Client: The target is an aminotransferase from the Terrabacteria group, possibly a single domain of it: MRYLRDKAHTLEIMKLHADILAPKFNVVSQWLNRELKSLGIAHWNDPSGGYFVSLYVLPGTAKRVWQLCKQAGVVLTGAGATYPYRNDPTDSNLRIAPSLPPVEELEKAMEVLTTSVKLAALEKLMQE

The starting nanobody, numbered sequentially along its chain, is: EVQLVESGGGLVQAGGSLRLSCVASGIIIDKHSIAWYRQPPGNERDWVATIHGDDIDYADSVKGRFTVSRDNAKNTLYLQMNSLEPEDTATYYCWDRNRIIWGQGTLVTVSS

A model of the two together, with the target as the first chain:
């Protein structure tokens, strides 16, 4: 009985988290599609059951994007992490966890993120 | 000079298969992150798949139907497209993400 109650309570909490996060995932998807989709400098899939979006940027630029975001007051889940305990040897992966503040703050964060991805890509191009 | 040249496009019936090639010169293809993109008529380019080293990522819309492979001896990337649908109609491009260079594209038309 206690096990079944705890499991049912856990599932209810997970559903509530999903309901809260869905509008935030929509904001993330809209910004990524609008700003990055056609440029070829990043790719991603929409999450099907996770709490985050994995964003893949140009090789060698993920840490730079993270640094640019941090300088502007936006903290992403650490560069090089895609899921627990995996190294990112290509320096190309960032996690977007929409546990960020209200939707309005998420909009500003996505503006900073997408701008930072573009800037890091330009910096890489200028170094080639 | 770096060049990427796509080939293998054509007309195919829905449910059919097609293999595209991307031949690279001026780079060593297995040392770069190379992507396939496609541009449906009148639309923006969409990401299809990316290969870097042994890691391959696919867009959800093609996962399970498309397969990327590489022949390092021929400096060539392949896109095997199975279970094609009319929505797969597009010009397909390969894209060197390290050098930021596109190929010229190859047209795939899937008829119903």

Consultant: Nothing here is measured in the lab; all structures and binding outcomes are a model's predictions.

Client: What does S33I do?

Consultant: Predicted binding is reduced, so the starting design remains the baseline. The binder's S33, in CDR1, only grazes the target's P59. With isoleucine the model cannot place the binder reliably, perhaps because a larger, branched side chain lacks room.

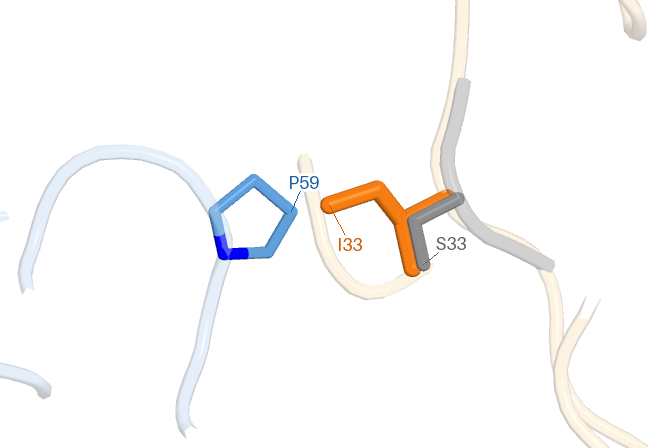
S33I overlaid on the earlier pose near target P59, with the old side chain gray, the new one orange and the target blue. Throughout, dashed lines are the polar contacts of just the one model drawn; the text follows the consensus of the predictions, so the two can differ.

Client: And I28T+H52Q?

Consultant: The binder is more likely to bind, by the model, and both mutations join the baseline. Position 28 in CDR1 makes no lasting target contact with either side chain. In CDR2, glutamine rests against the target's T90, as histidine did. Its flexible amide may suit a threonine neighbor, but neither mutation is tested alone.

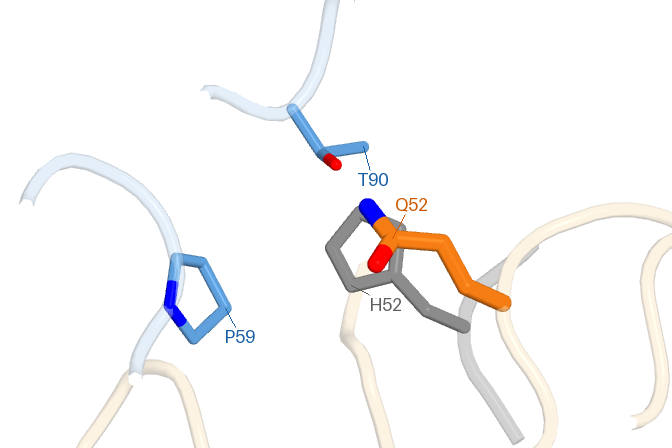
H52Q with target P59 and T90.

Client: What about A59L+R97K?

Consultant: Predicted binding falls sharply, and the pair is dropped. In the baseline, CDR2's A59 brushes the target's N45, while CDR3's R97 hydrogen-bonds to the target's V57 backbone and lies against P59. The variant has no dependable binding geometry. Either leucine's bulk or lysine's shorter reach could be responsible.

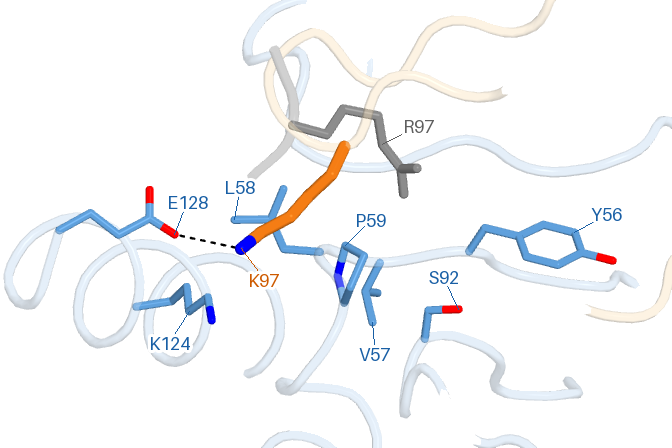
R97K with target residues including V57, L58 and P59.

Client: How does A59T+N98E fare?

Consultant: It is much less likely to bind, by the model, so the baseline stays. A59 lightly touches the target's N45, and CDR3's N98 leans on the target's P59. Once both change, the binder's placement is uncertain. Branching at 59 or negative charge at 98 might be unwelcome.

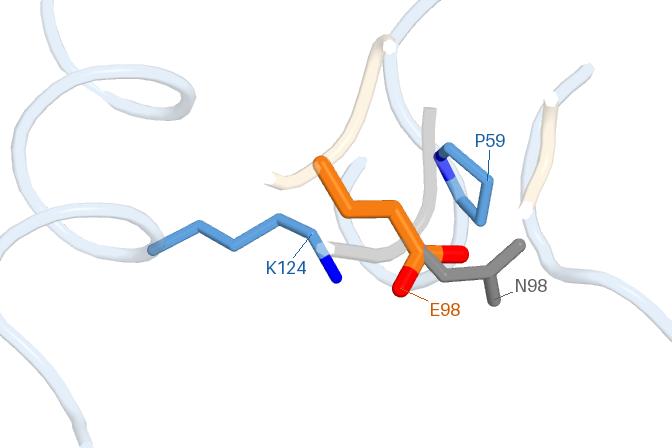
N98E with target P59 and K124.

Client: What happens with D57S+I100R?

Consultant: There is a large drop in predicted binding, and neither is kept. CDR2's D57 skims the target's H43, N45 and Y56; CDR3's I100 nestles against the target's L58, K124 and L125. The variant yields no trustworthy complex. Arginine would bring positive charge to two leucines and a lysine, a plausible mismatch, though D57S may contribute.

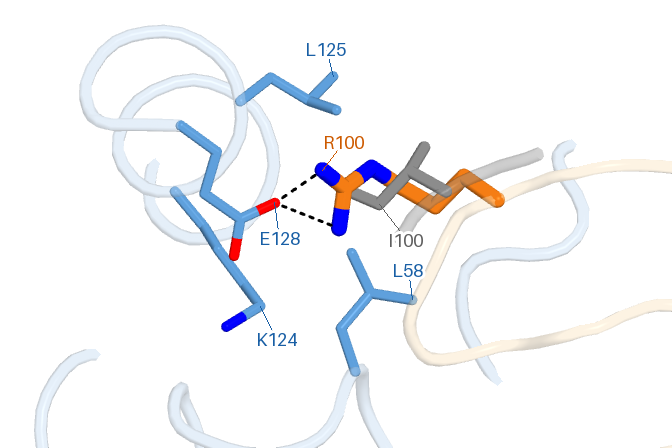
I100R with target L58, K124, L125 and E128.

Client: And I100A alone?

Consultant: Predicted binding is reduced, so isoleucine stays. Alanine retains the contact with the target's L125 but loses L58 and K124, and the binder's N98 also comes away from the target's P59. A methyl group seems too small to cover this hydrophobic patch.

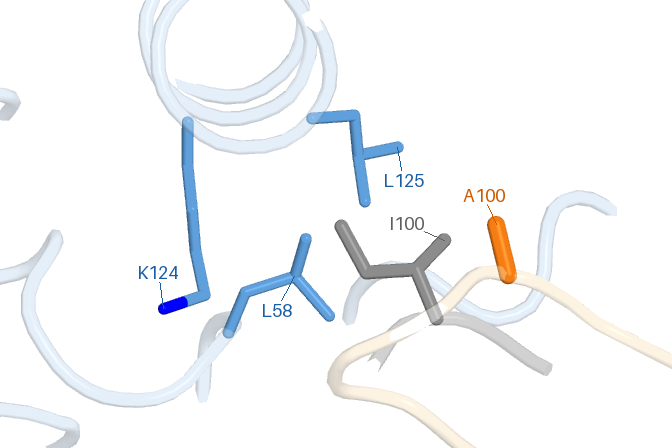
I100A with target L58, K124 and L125.

Client: What does H32N+R97E do?

Consultant: Predicted binding improves, making this the new baseline. CDR1 position 32 has no stable target contact before or after. Glutamate at 97 gives up arginine's hydrogen bond to the target's V57 backbone but lies against both L58 and P59, while the binder's N98 loses its close contact with P59. That hydrogen bond appears dispensable, though the gain cannot be assigned to either mutation.

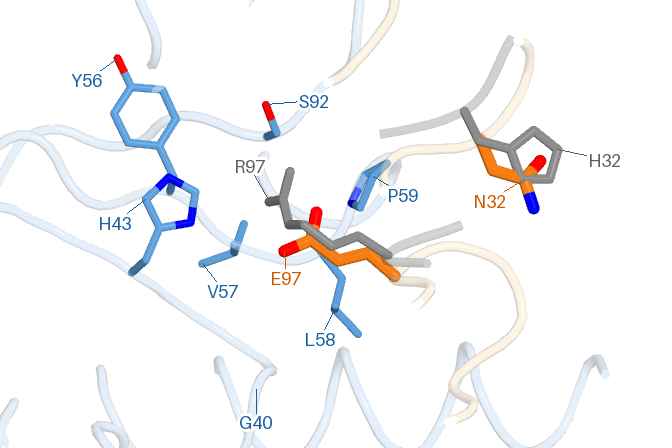
R97E and H32N with target residues including V57, L58 and P59.

Client: How about N98G+I100M?

Consultant: The model makes binding far less likely, and the pair is discarded. N98 is now marginally in touch with the target's P59, K124 and E128; glycine grazes only K124. Methionine at 100 keeps the target's L58 and L125 but loses K124. Both replacements are flexible and might loosen CDR3.

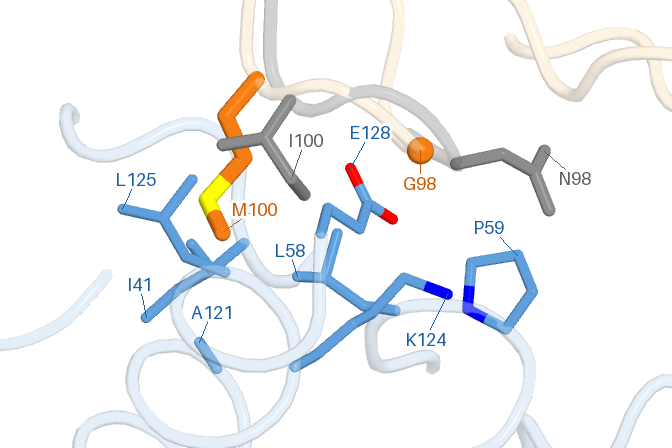
I100M and N98G with target residues including L58, P59, K124, L125 and E128.

Client: And Y58L+I100V?

Consultant: Predicted binding is greatly reduced, so the baseline holds. CDR2 position 58 keeps its backbone hydrogen bond to the target's N45. Valine at 100, like alanine, reaches the target's L125 but not L58 or K124. That suggests it is too short, though losing the aromatic ring at 58 could also matter.

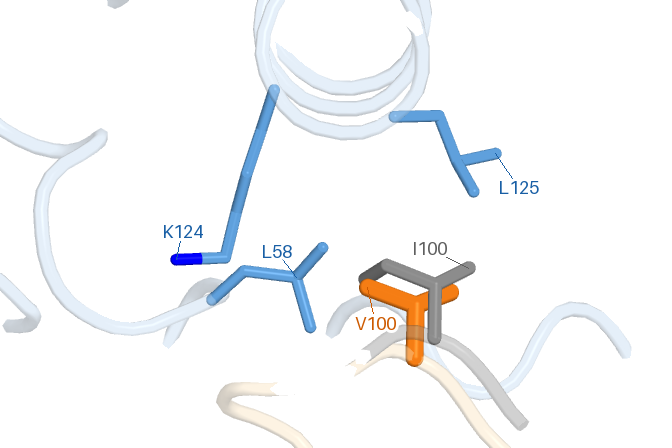
I100V with target L58, K124 and L125.

Client: What comes of T50Y?

Consultant: This variant is far less likely to bind, by the model, and is set aside. CDR2's compact T50 sits against the target's H43. With tyrosine, no reliable arrangement emerges, probably because the ring crowds that contact.

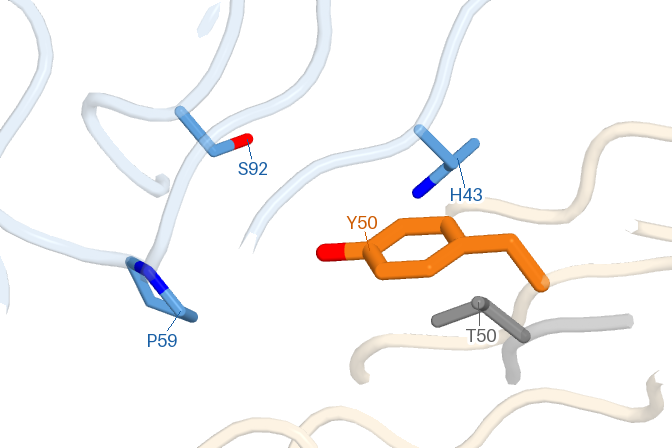
T50Y with target H43, P59 and S92.

Client: What about I100W?

Consultant: Predicted binding drops steeply, and I100 is retained. Isoleucine fits against the target's L58, K124 and L125, whereas tryptophan leaves the model unsure where the binder sits. Hydrophobicity alone seems insufficient; the broad, rigid ring may not fit.

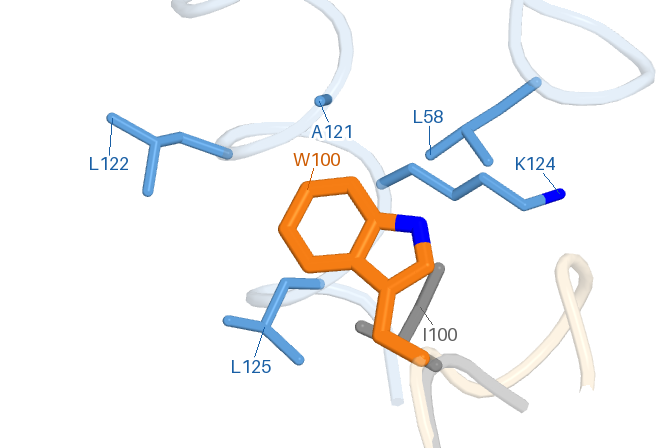
I100W overlaid on the earlier pose, with target residues including L58, K124 and L125.

Client: And S33M?

Consultant: It causes a large loss of predicted binding and is not kept. Serine's faint contact with the target's P59 gives way to an uncertain complex. An unbranched side chain fails here too, so added bulk or the missing hydroxyl is a likelier cause than branching.

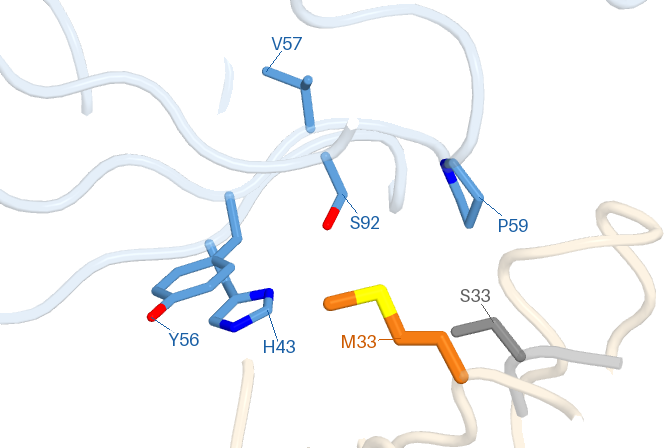
S33M with target residues including H43, Y56 and P59.

Client: What does A59G do?

Consultant: Predicted binding is essentially unchanged, and the baseline keeps alanine. Glycine brushes the target's N45 just as alanine does, so the methyl group appears to add little.

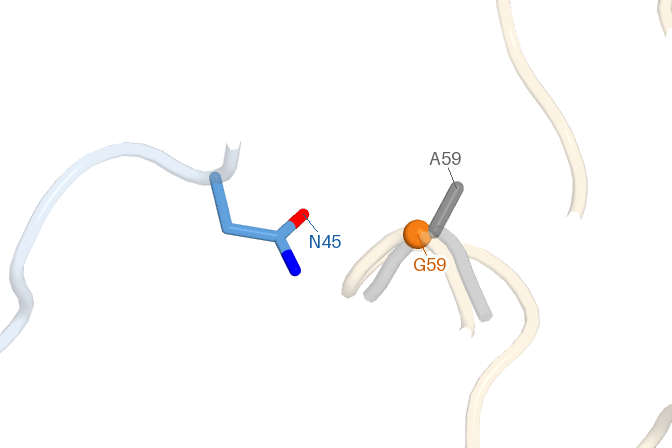
A59G with target N45.

Client: How does I29L+Q52E turn out?

Consultant: Binding becomes much less likely, by the model, so neither carries forward. CDR1's I29 has no persistent target contact, and Q52 rests on the target's T90. The variant cannot be placed with confidence. Glutamate adds charge and removes a hydrogen-bond donor beside T90, but leucine could also disturb CDR1.

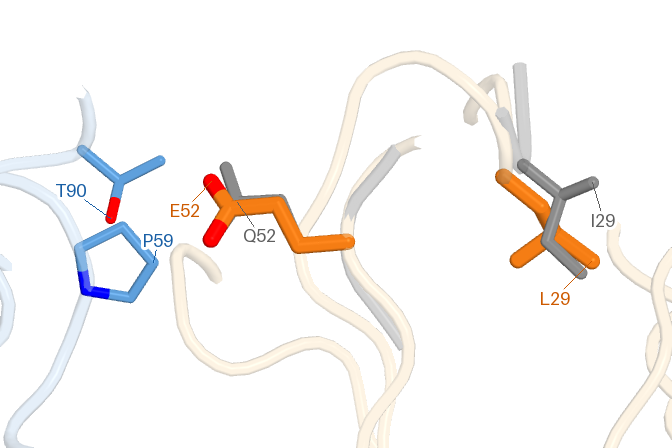
Q52E and I29L overlaid on the earlier pose, with target P59 and T90.

Client: And R99K?

Consultant: Predicted binding is improved, and K99 enters the baseline. CDR3's R99 forms a salt bridge with the target's E128, whereas lysine makes no lasting target contact. The contacts do not explain the gain, but the salt bridge appears unnecessary.

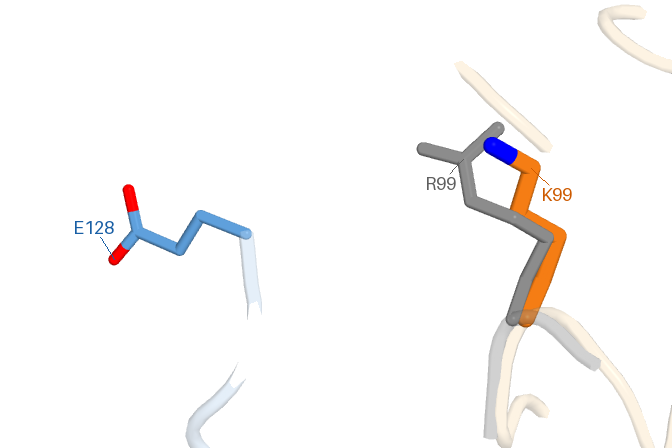
R99K with target E128.

Client: What about Y58H?

Consultant: Predicted binding stays about the same, so tyrosine remains. Histidine preserves the hydrogen bond to the target's N45, as expected for a bond made by the backbone.

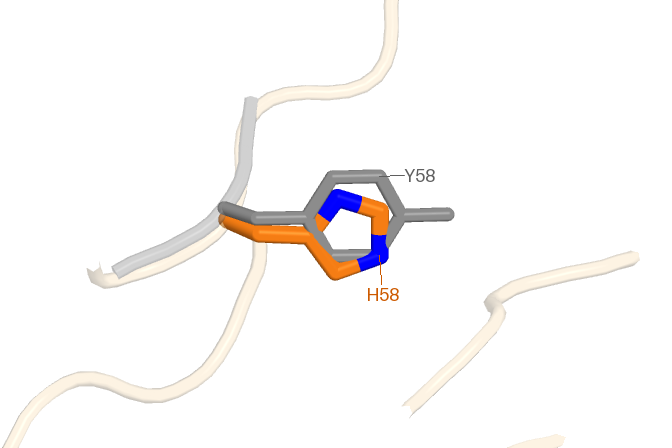
Y58H, with no target residue near enough to draw.

Client: Which design is best overall?

Consultant: The one carrying I28T+H32N+H52Q+R97E+R99K. By the model, it is far more likely to bind than the starting design, and its interface is confidently predicted.

Its sequence is: EVQLVESGGGLVQAGGSLRLSCVASGITIDKNSIAWYRQPPGNERDWVATIQGDDIDYADSVKGRFTVSRDNAKNTLYLQMNSLEPEDTATYYCWDENKIIWGQGTLVTVSS

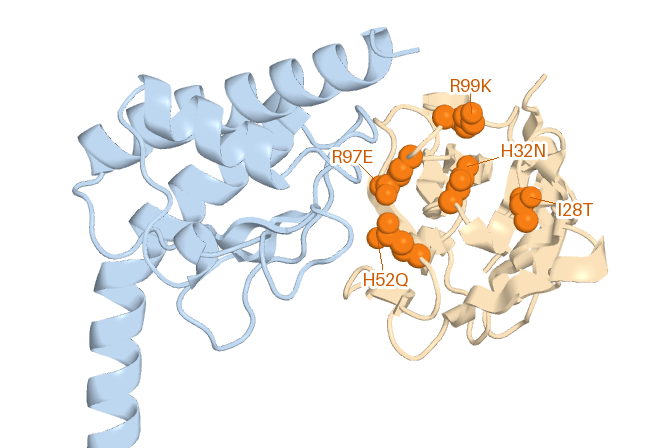
The final complex, with the target pale blue, the binder pale orange and the side chains changed from the start as orange spheres.

Client: So what does this target want from a binder?

Consultant: The predictions favor a binder that covers the target's loop residues from K37 to N45, largely with its framework. The binder's Y37, W95 and W102 set aromatic rings against the target's G40, and W95 also hydrogen-bonds to its backbone. W47 meets the target's H43, E44 hydrogen-bonds to S38, D46 forms a salt bridge with K37, and D60 hydrogen-bonds to N45. No step varies these binder residues, so their importance is inferred from contacts.

In CDR2, the predictions favor compact T50 against the target's H43, with D57 hydrogen-bonding to the same histidine, and neutral Q52 hydrogen-bonding to T90. Position 58 binds N45 through its backbone and accepts tyrosine or histidine, while 59 accepts alanine or glycine. In CDR3, they favor isoleucine at 100 against the target's L58 and L125, and lysine over arginine at 99. E97, adopted together with N32, lies along the target's L58 and P59.

They argue against large hydrophobic side chains at 33, tyrosine at 50, and either alanine or tryptophan at 100. Other replacements at 100, bigger residues at 59, changes at 98 and glutamate at 52 also fare poorly, but only in pairs, so those warnings are less certain.